# Redesigning a minibinder against an ascorbate-specific EIIA protein

The target was the ascorbate-specific PTS system EIIA component from Fusobacterium.

Target sequence: MLEKDIRSKVNIIDSIENWEKAIKLAAKPLLLDNSVTENYVRAMVNNVRKFGAYIVINDTIALAHSRPEDGVMRNCLSLLKINEGVVFDENLGDKVYLIFVLGAVSNRSHIDILLKLMEIIDNHDMVQRLIDATSIATLIEILQEVI

Starting binder: DEAKELAKEFIEFLHEEFEDYVEVFPKEAKDNDDDGDEEVKEIIKEFKEVIRLFKRALKRFFKSNGLDMDELEEFEEELEEQ

Computed backbone of the complex, before any changes:
């Protein structure tokens, strides 16, 4: 159980200018409730800037995170769904539709969150249901089946 | 050569995070030694999923930077050994 106010942590938009803005927007609810620091968001963006889109797992999903010491104050998770997608890697051209931002205060908690997210990511039907969802309530219902 | 240097930096970057995760798991999981214990079998599955996650990150990095996918296995083994 990561969230007291899950509705503020799950959002849908139609489009966004670029991947950096997408990560920052996905992280904004976690900044606003002090779950993560600005340094954490900066670290996530800097890692992708340096190493490329290594956080894109299944062509359509990004798992944005950094190290706990970069500024995680409590275990947290957010989801941004982008209906038109956003390109993370111009060379590959793949569009990411789902951006999870996660933070954990311990290595055990981090592993627990990642493993649950992988249950979703490896379930083709769940991924399709998330991409097809048109409301925040539907996204939350699907997420609550696993998380 | 610049791509290979970046790959070494990325592997070190991943290795730091991977080492932290490996420390969470008992030696039996790292050795794939369940001794028929169902609880240990589940822990081994978790450890293998963690390894798989890091291998996906490495694979994505190679694709994004146009690196030779045939060489990917060597770097995956290097990650696991660290």
């Amino acid at each position: 159980m990561l969230e007291k106010d899950i509705r503020s942590k799950v959002n849908i938009i139609d489009s966004i200018e670029n991947w950096e803005k997408a990560i920052k927007l996905a992280a904004k609810p976690l900044l606003l409730d002090n779950s993560v620091t600005e340094n954490y968001v900066r670290a996530m963006v800097n890692n992708v800037r340096k190493f490329g889109a290594y956080i894109v797992i299944n062509d359509t999903i990004a798992l944005a995170h950094s190290r706990p010491e970069d500024g995680v104050m409590r275990n947290c998770l957010s989801l941004l769904k982008i209906n038109e997608g956003v390109v993370f890697d111009e060379n590959l051209g793949d569009k990411v539709y789902l951006i999870f931002v996660l933070g954990a205060v311990s290595n055990r908690s981090h592993i627990d969150i990642l493993l649950k997210l992988m249950e979703i990511i490896d379930n083709h039907d769940m991924v399709q249901r998330l991409i097809d969802a048109t409301s925040i309530a539907t996204l939350i219902e699907i997420l609550q089946e696993v998380i | 050569d610049e791509a290979k240097e970046l790959a070494k930096e990325f592997i070190e970057f991943l290795h730091e995070e991977f080492e932290d995760y490996v420390e969470v798991f008992p030696k039996e999981a790292k050795d794939n030694d369940d001794d028929g214990d169902e609880e240990v079998k589940e822990i081994i599955k978790e450890f293998k999923e963690v390894i798989r996650l890091f291998k996906r990150a490495l694979k994505r990095f190679f694709k994004s930077n146009g690196l030779d996918m045939d060489e990917l296995e060597e770097f995956e083994e290097e990650l696991e050994e660290q």

Every structure and binding outcome below was computed, and none was measured.

## Trial 1: A57Q

A57Q, in the binder's second helix, left predicted binding about the same. Alanine had only grazed target Y54, whereas the longer glutamine rested against it. The added contact brought no clear benefit, and the starting design remained the current lead.

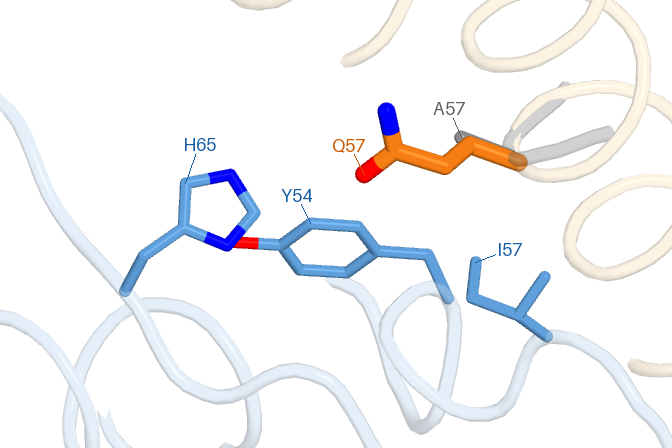
A57Q beside target Y54, I57 and H65, with the old side chain gray, the new one orange and target residues blue. Only one of the repeated predictions is pictured each time, with dashes for its possible hydrogen bonds; the text goes by what most predictions agree on, which may be fewer bonds.

## Trial 2: R60F

With R60F, also in the second helix, computed binding went down. Arginine had lain against target Y54, V56 and L92 while forming salt bridges with D59 and D94. Phenylalanine kept V56 and L92 and reached A53, but lost Y54 and could not pair with the aspartates. The missing charge probably mattered, and the edit was dropped.

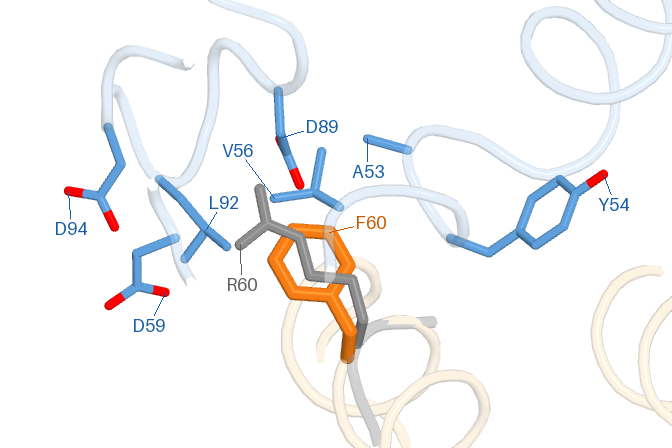
R60F among target A53, Y54, V56, D59, L92 and D94.

## Trial 3: F25V

F25V, in the binder's connecting loop, underperformed in silico and was discarded. Phenylalanine had covered target I111. The variant could not be placed reliably, so its contacts were unknown, but valine may have been too short to reach that hydrophobic surface.

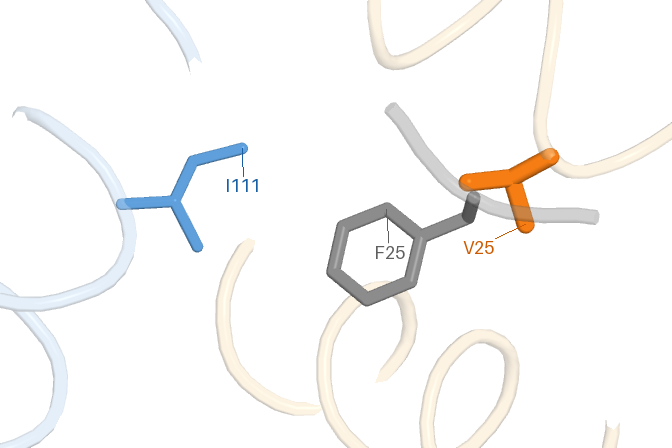
F25V near target I111.

## Trial 4: V50T

The second-helix edit V50T scored below the current lead in the prediction. Valine had nestled against target I111, while threonine only skimmed I111 and L115. The two are similar in shape, so placing a hydroxyl beside nonpolar side chains was the likely cost. Valine stayed.

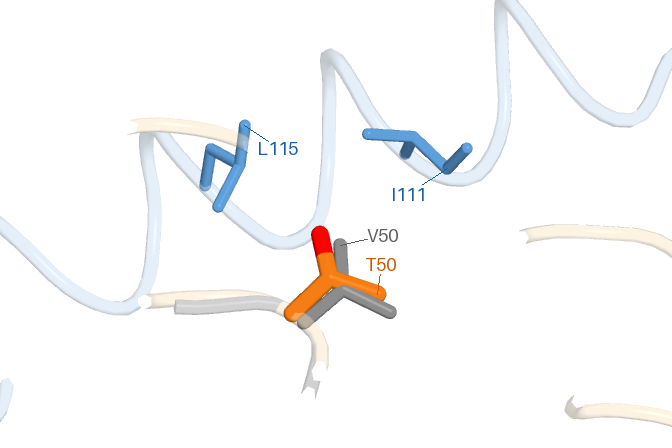
V50T beside target I111 and L115.

## Trial 5: E46N

Computed binding held steady with E46N, in the second helix. Asparagine preserved the contact with target L115 but gave up glutamate's salt bridge to R108, and binder V50 slipped off I111. That salt bridge appeared dispensable, though the current lead was unchanged.

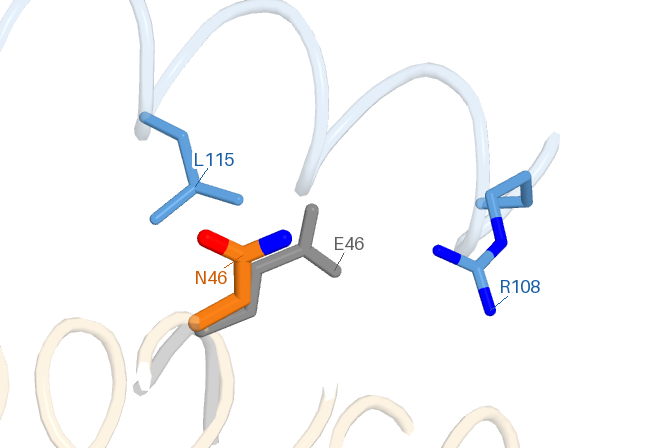
E46N with target R108 and L115.

## Trial 6: F10M

F10M, in the first helix, was expected to hurt binding and was not kept. Both side chains touched target F51 and Y54, so the contacts alone did not explain the loss. A rigid, flat ring may have fitted those aromatics better than a flexible chain.

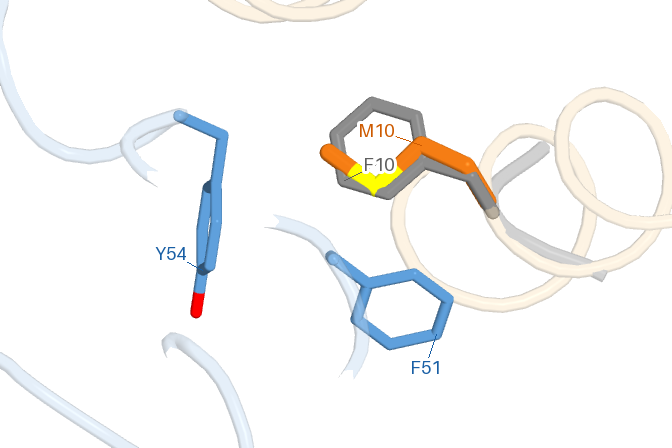
F10M against target F51 and Y54.

## Trial 7: R60H

R60H came out behind in the prediction. Histidine touched target A53, V56 and L92 and hydrogen-bonded to the A53 backbone, but lost the Y54 contact and the salt bridges to D59 and D94. Together with R60F, this suggested that the site needed reach and positive charge, which neither ring supplied. Arginine was retained.

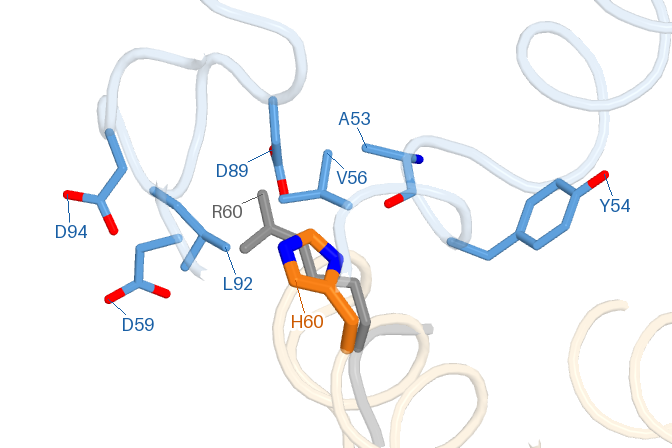
R60H among target A53, Y54, V56, D59, L92 and D94.

## Trial 8: E9L/Y21T/L53Y/R60W

E9L/Y21T/L53Y/R60W, spanning both helices, sent computed binding sharply down. In the current lead, E9 paired with target K50, Y21 lay across N107, H110, I111 and L114, and L53 met L114. No dependable complex emerged for the variant, which was set aside. Losing R60 was a plausible contributor given the earlier trials, but no edit could be singled out.

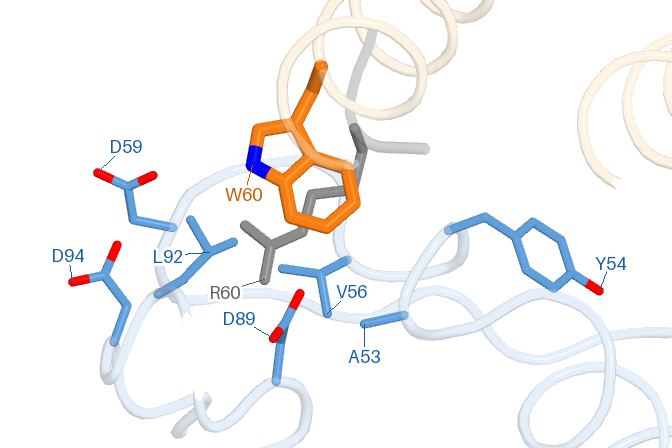
R60W with target A53, Y54, V56, D59, L92 and D94.

## Trial 9: L6F/F10Y/Y21F/F25M

In the first helix and loop, L6F/F10Y/Y21F/F25M scored far below the current lead in silico and was rejected. Binder L6 and F10 had gathered around target F51, Y21 had hydrogen-bonded to H110, and F25 had covered I111. The variant's placement was too uncertain to interpret. Fairly conservative edits, made together, may have disturbed both hydrophobic patches at once.

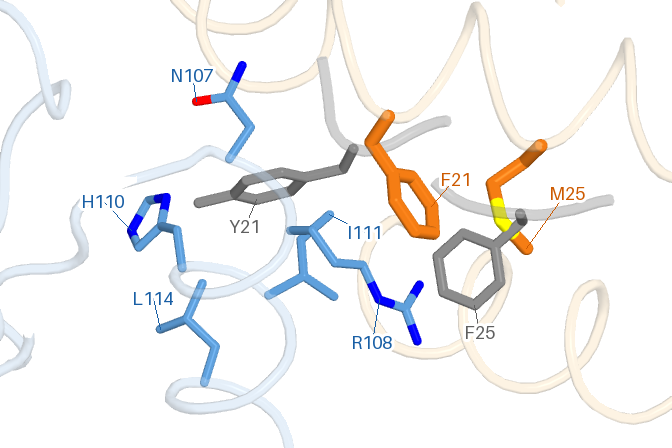
Y21F/F25M near target N107, H110, I111 and L114.

## Trial 10: N65H

N65H, in the second helix, came out ahead in the prediction and became the current lead. Histidine, like asparagine, only brushed target F51, and binder R56 lost its contact with M118. The modelled contacts offered no explanation for the gain.

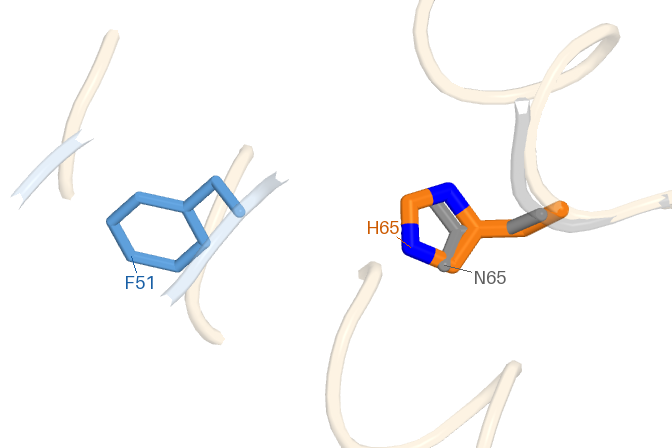
N65H near target F51.

## Trial 11: F10W/V24M/L53M/R56M

F10W/V24M/L53M/R56M, across both helices, was expected to hurt binding severely. The original residues had engaged target F51 and Y54 (F10), N107, R108 and I111 (V24), L114 and M118 (L53), and D122 (R56). The variant gave no trustworthy arrangement and was abandoned. Crowding by larger side chains or loss of the R56 salt bridge could have contributed, but neither was isolated.

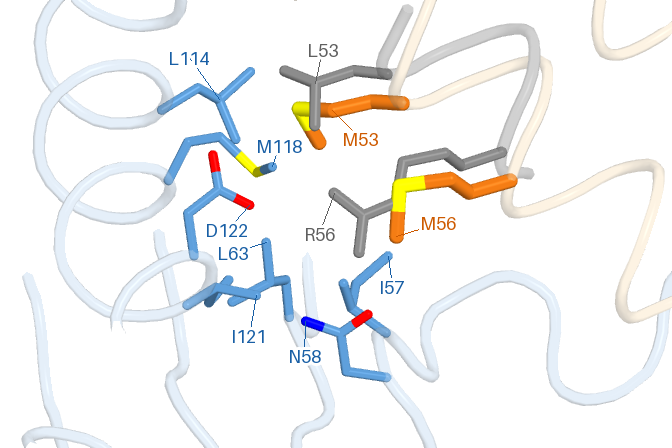
L53M/R56M with target I57, L114, M118 and D122.

## Trial 12: Y21L/I44K/E46N/S64I

Y21L/I44K/E46N/S64I outperformed the current lead in silico and replaced it. In the first helix, L21 kept tyrosine's contacts with target N107, H110 and I111, without the H110 hydrogen bond or the reach to L114. In the second, position 44 had no lasting target contact before or after, and N46 again gave up R108 while keeping L115. I64 traded serine's hydrogen bonds with target D89 and N91 for nonpolar contact with A53.

Elsewhere, binder H65 gained a hydrogen bond to the backbone of target F51, and binder V50 left I111. A closer fit along the target loop bearing F51 and A53 may have helped, but the credit belonged to the whole set.

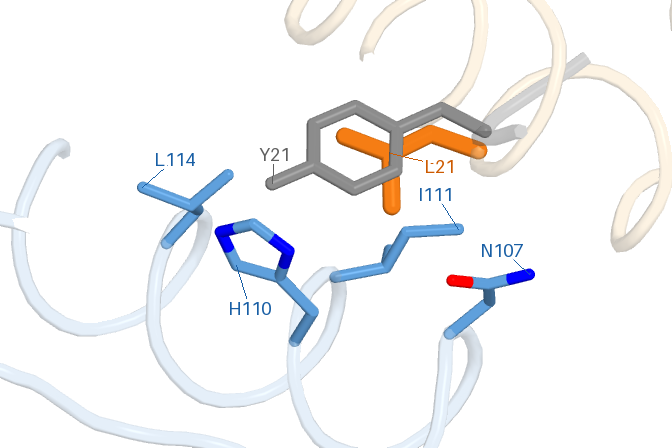
Y21L beside target N107, H110, I111 and L114.

## Trial 13: E9Q

The first-helix edit E9Q made little difference to predicted binding and was not adopted. Glutamine replaced the salt bridge to target K50 with a hydrogen bond and also touched F51. A neutral polar partner apparently served this lysine about as well as a charged one.

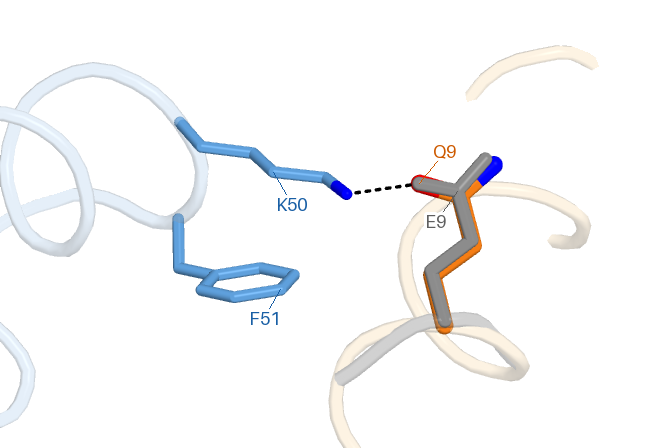
E9Q with target K50 and F51.

## Trial 14: A57Q

When A57Q was tried on the current lead, computed binding went up, and the edit was carried forward. Glutamine again settled against target Y54, while binder K63 gained contact with L92 and binder I64 with G52. The same edit had been neutral in trial 1, so its value seemed to depend on the intervening changes, perhaps those nearby at binder positions 64 and 65.

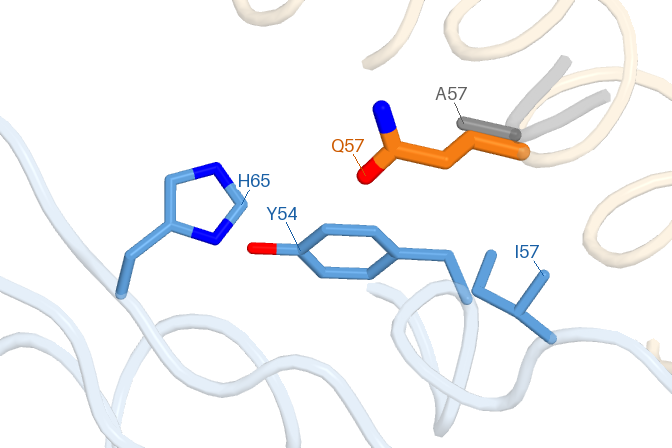
A57Q beside target Y54, I57 and H65.

## Trial 15: N46D/R56M/F61Q/K63Q

N46D/R56M/F61Q/K63Q, all in the second helix, fell behind in the prediction and was dropped. D46 and Q63 preserved contacts with target L115 and L92, respectively. M56 touched I57 but lost arginine's contact with M118 and salt bridge to D122, and Q61 largely withdrew from F51, where phenylalanine had rested. The lost charge pair and aromatic contact were the likeliest causes, though they could not be separated.

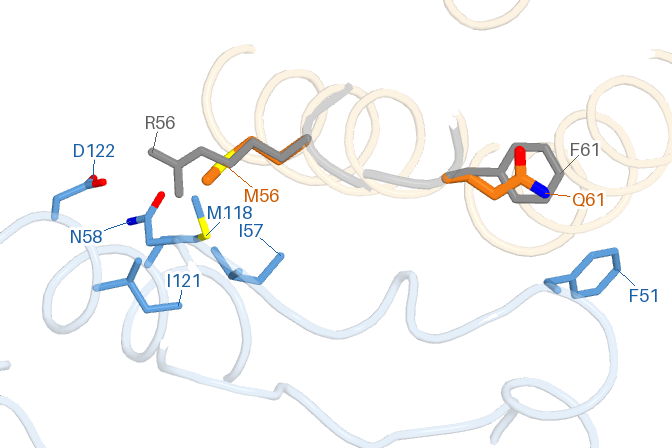
R56M/F61Q with target F51, I57, M118 and D122.

## Trial 16: L53Y

L53Y, in the second helix, was expected to help and became part of the current lead. Leucine had touched target I57, L114 and M118. Tyrosine kept I57 and L114, let go of M118 and hydrogen-bonded to the target's H65. Its ring and hydroxyl seemed to suit a hydrophobic site with a polar edge. Trial 8 had included this edit, showing how a poor combination could conceal a useful member.

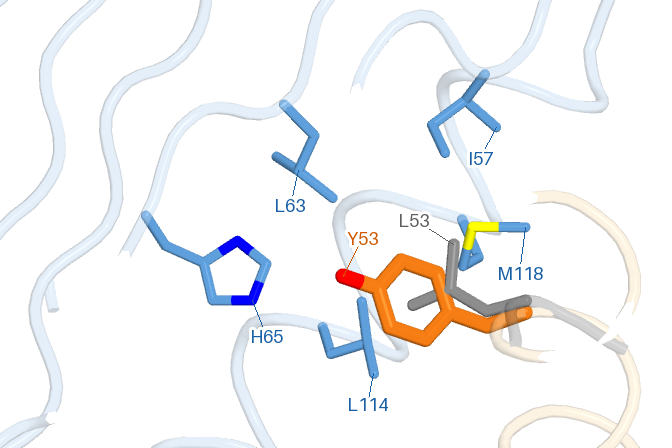
L53Y among target I57, L63, H65, L114 and M118.

## Trial 17: F54Y

F54Y, in the binder's second helix, scored about level with the current lead in silico and was left out. Neither ring engaged the target consistently. Binder E17 gained contact with target H65 but lost its hydrogen bond to H110, and binder Y53 lost its hydrogen bond to target H65. That bond was therefore probably not the whole reason for tyrosine's advantage at position 53.

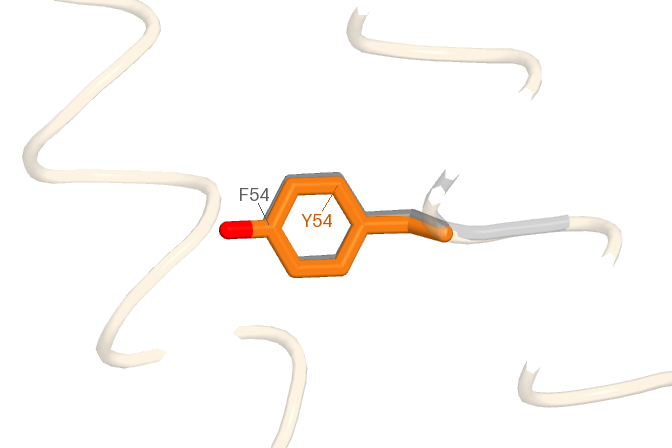
F54Y, with no target residue close enough to be drawn.

## Trial 18: K48N

Predicted binding was essentially unmoved by K48N, in the second helix. Neither lysine nor asparagine made sustained contact with the target, which plausibly explained the indifference. The current lead stood.

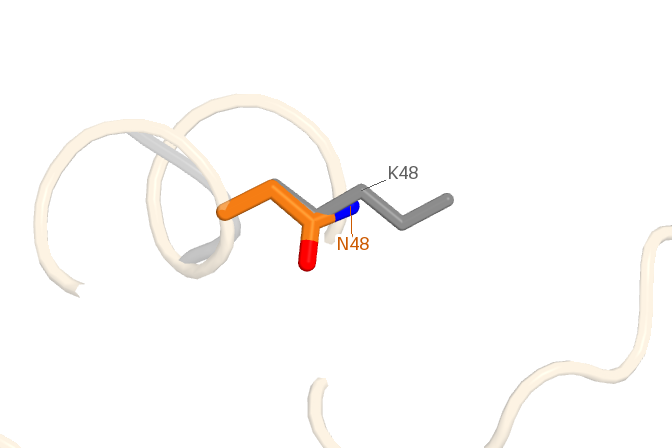
K48N, with no target residue near enough to show.

## The resulting design

The best design, reached in trial 16, carried Y21L/I44K/E46N/L53Y/A57Q/S64I/N65H. It scored far above the starting binder in predicted binding, with a confidently modelled interface.

Final binder: DEAKELAKEFIEFLHEEFEDLVEVFPKEAKDNDDDGDEEVKEIKKNFKEVIRYFKRQLKRFFKIHGLDMDELEEFEEELEEQ

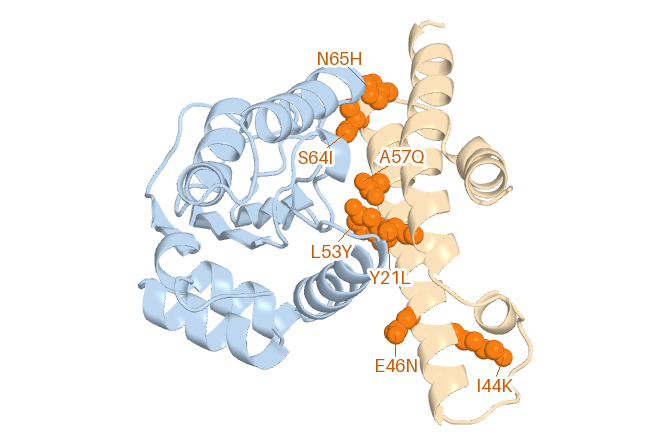
The final complex, with the target pale blue, the binder pale orange and side chains that differ from the start shown as orange spheres.

## What this target wants from a binder

The predictions favored covering two hydrophobic regions. Around target F51 and Y54, the binder used L6, F10, F13 and F61, with phenylalanine preferred to methionine at position 10. Around target I111 and L114, it used L21, V24, F25 and Y53. A large side chain was favored at position 25, valine over threonine at 50, and tyrosine over leucine at 53. Binder Q57, I64 and H65 lined the target loop from F51 to Y54, although glutamine helped only after other changes.

Among charged contacts, the predictions most clearly favored binder R60 reaching target D59 and D94. Binder R52 and R56 paired with target D122, and D20 with R67, but none was tested alone. The salt bridges to target K50 and R108 appeared replaceable.

The computed results argued against rings at position 60, shrinking F25, adding polarity at position 50, and replacing several hydrophobic contact residues at once.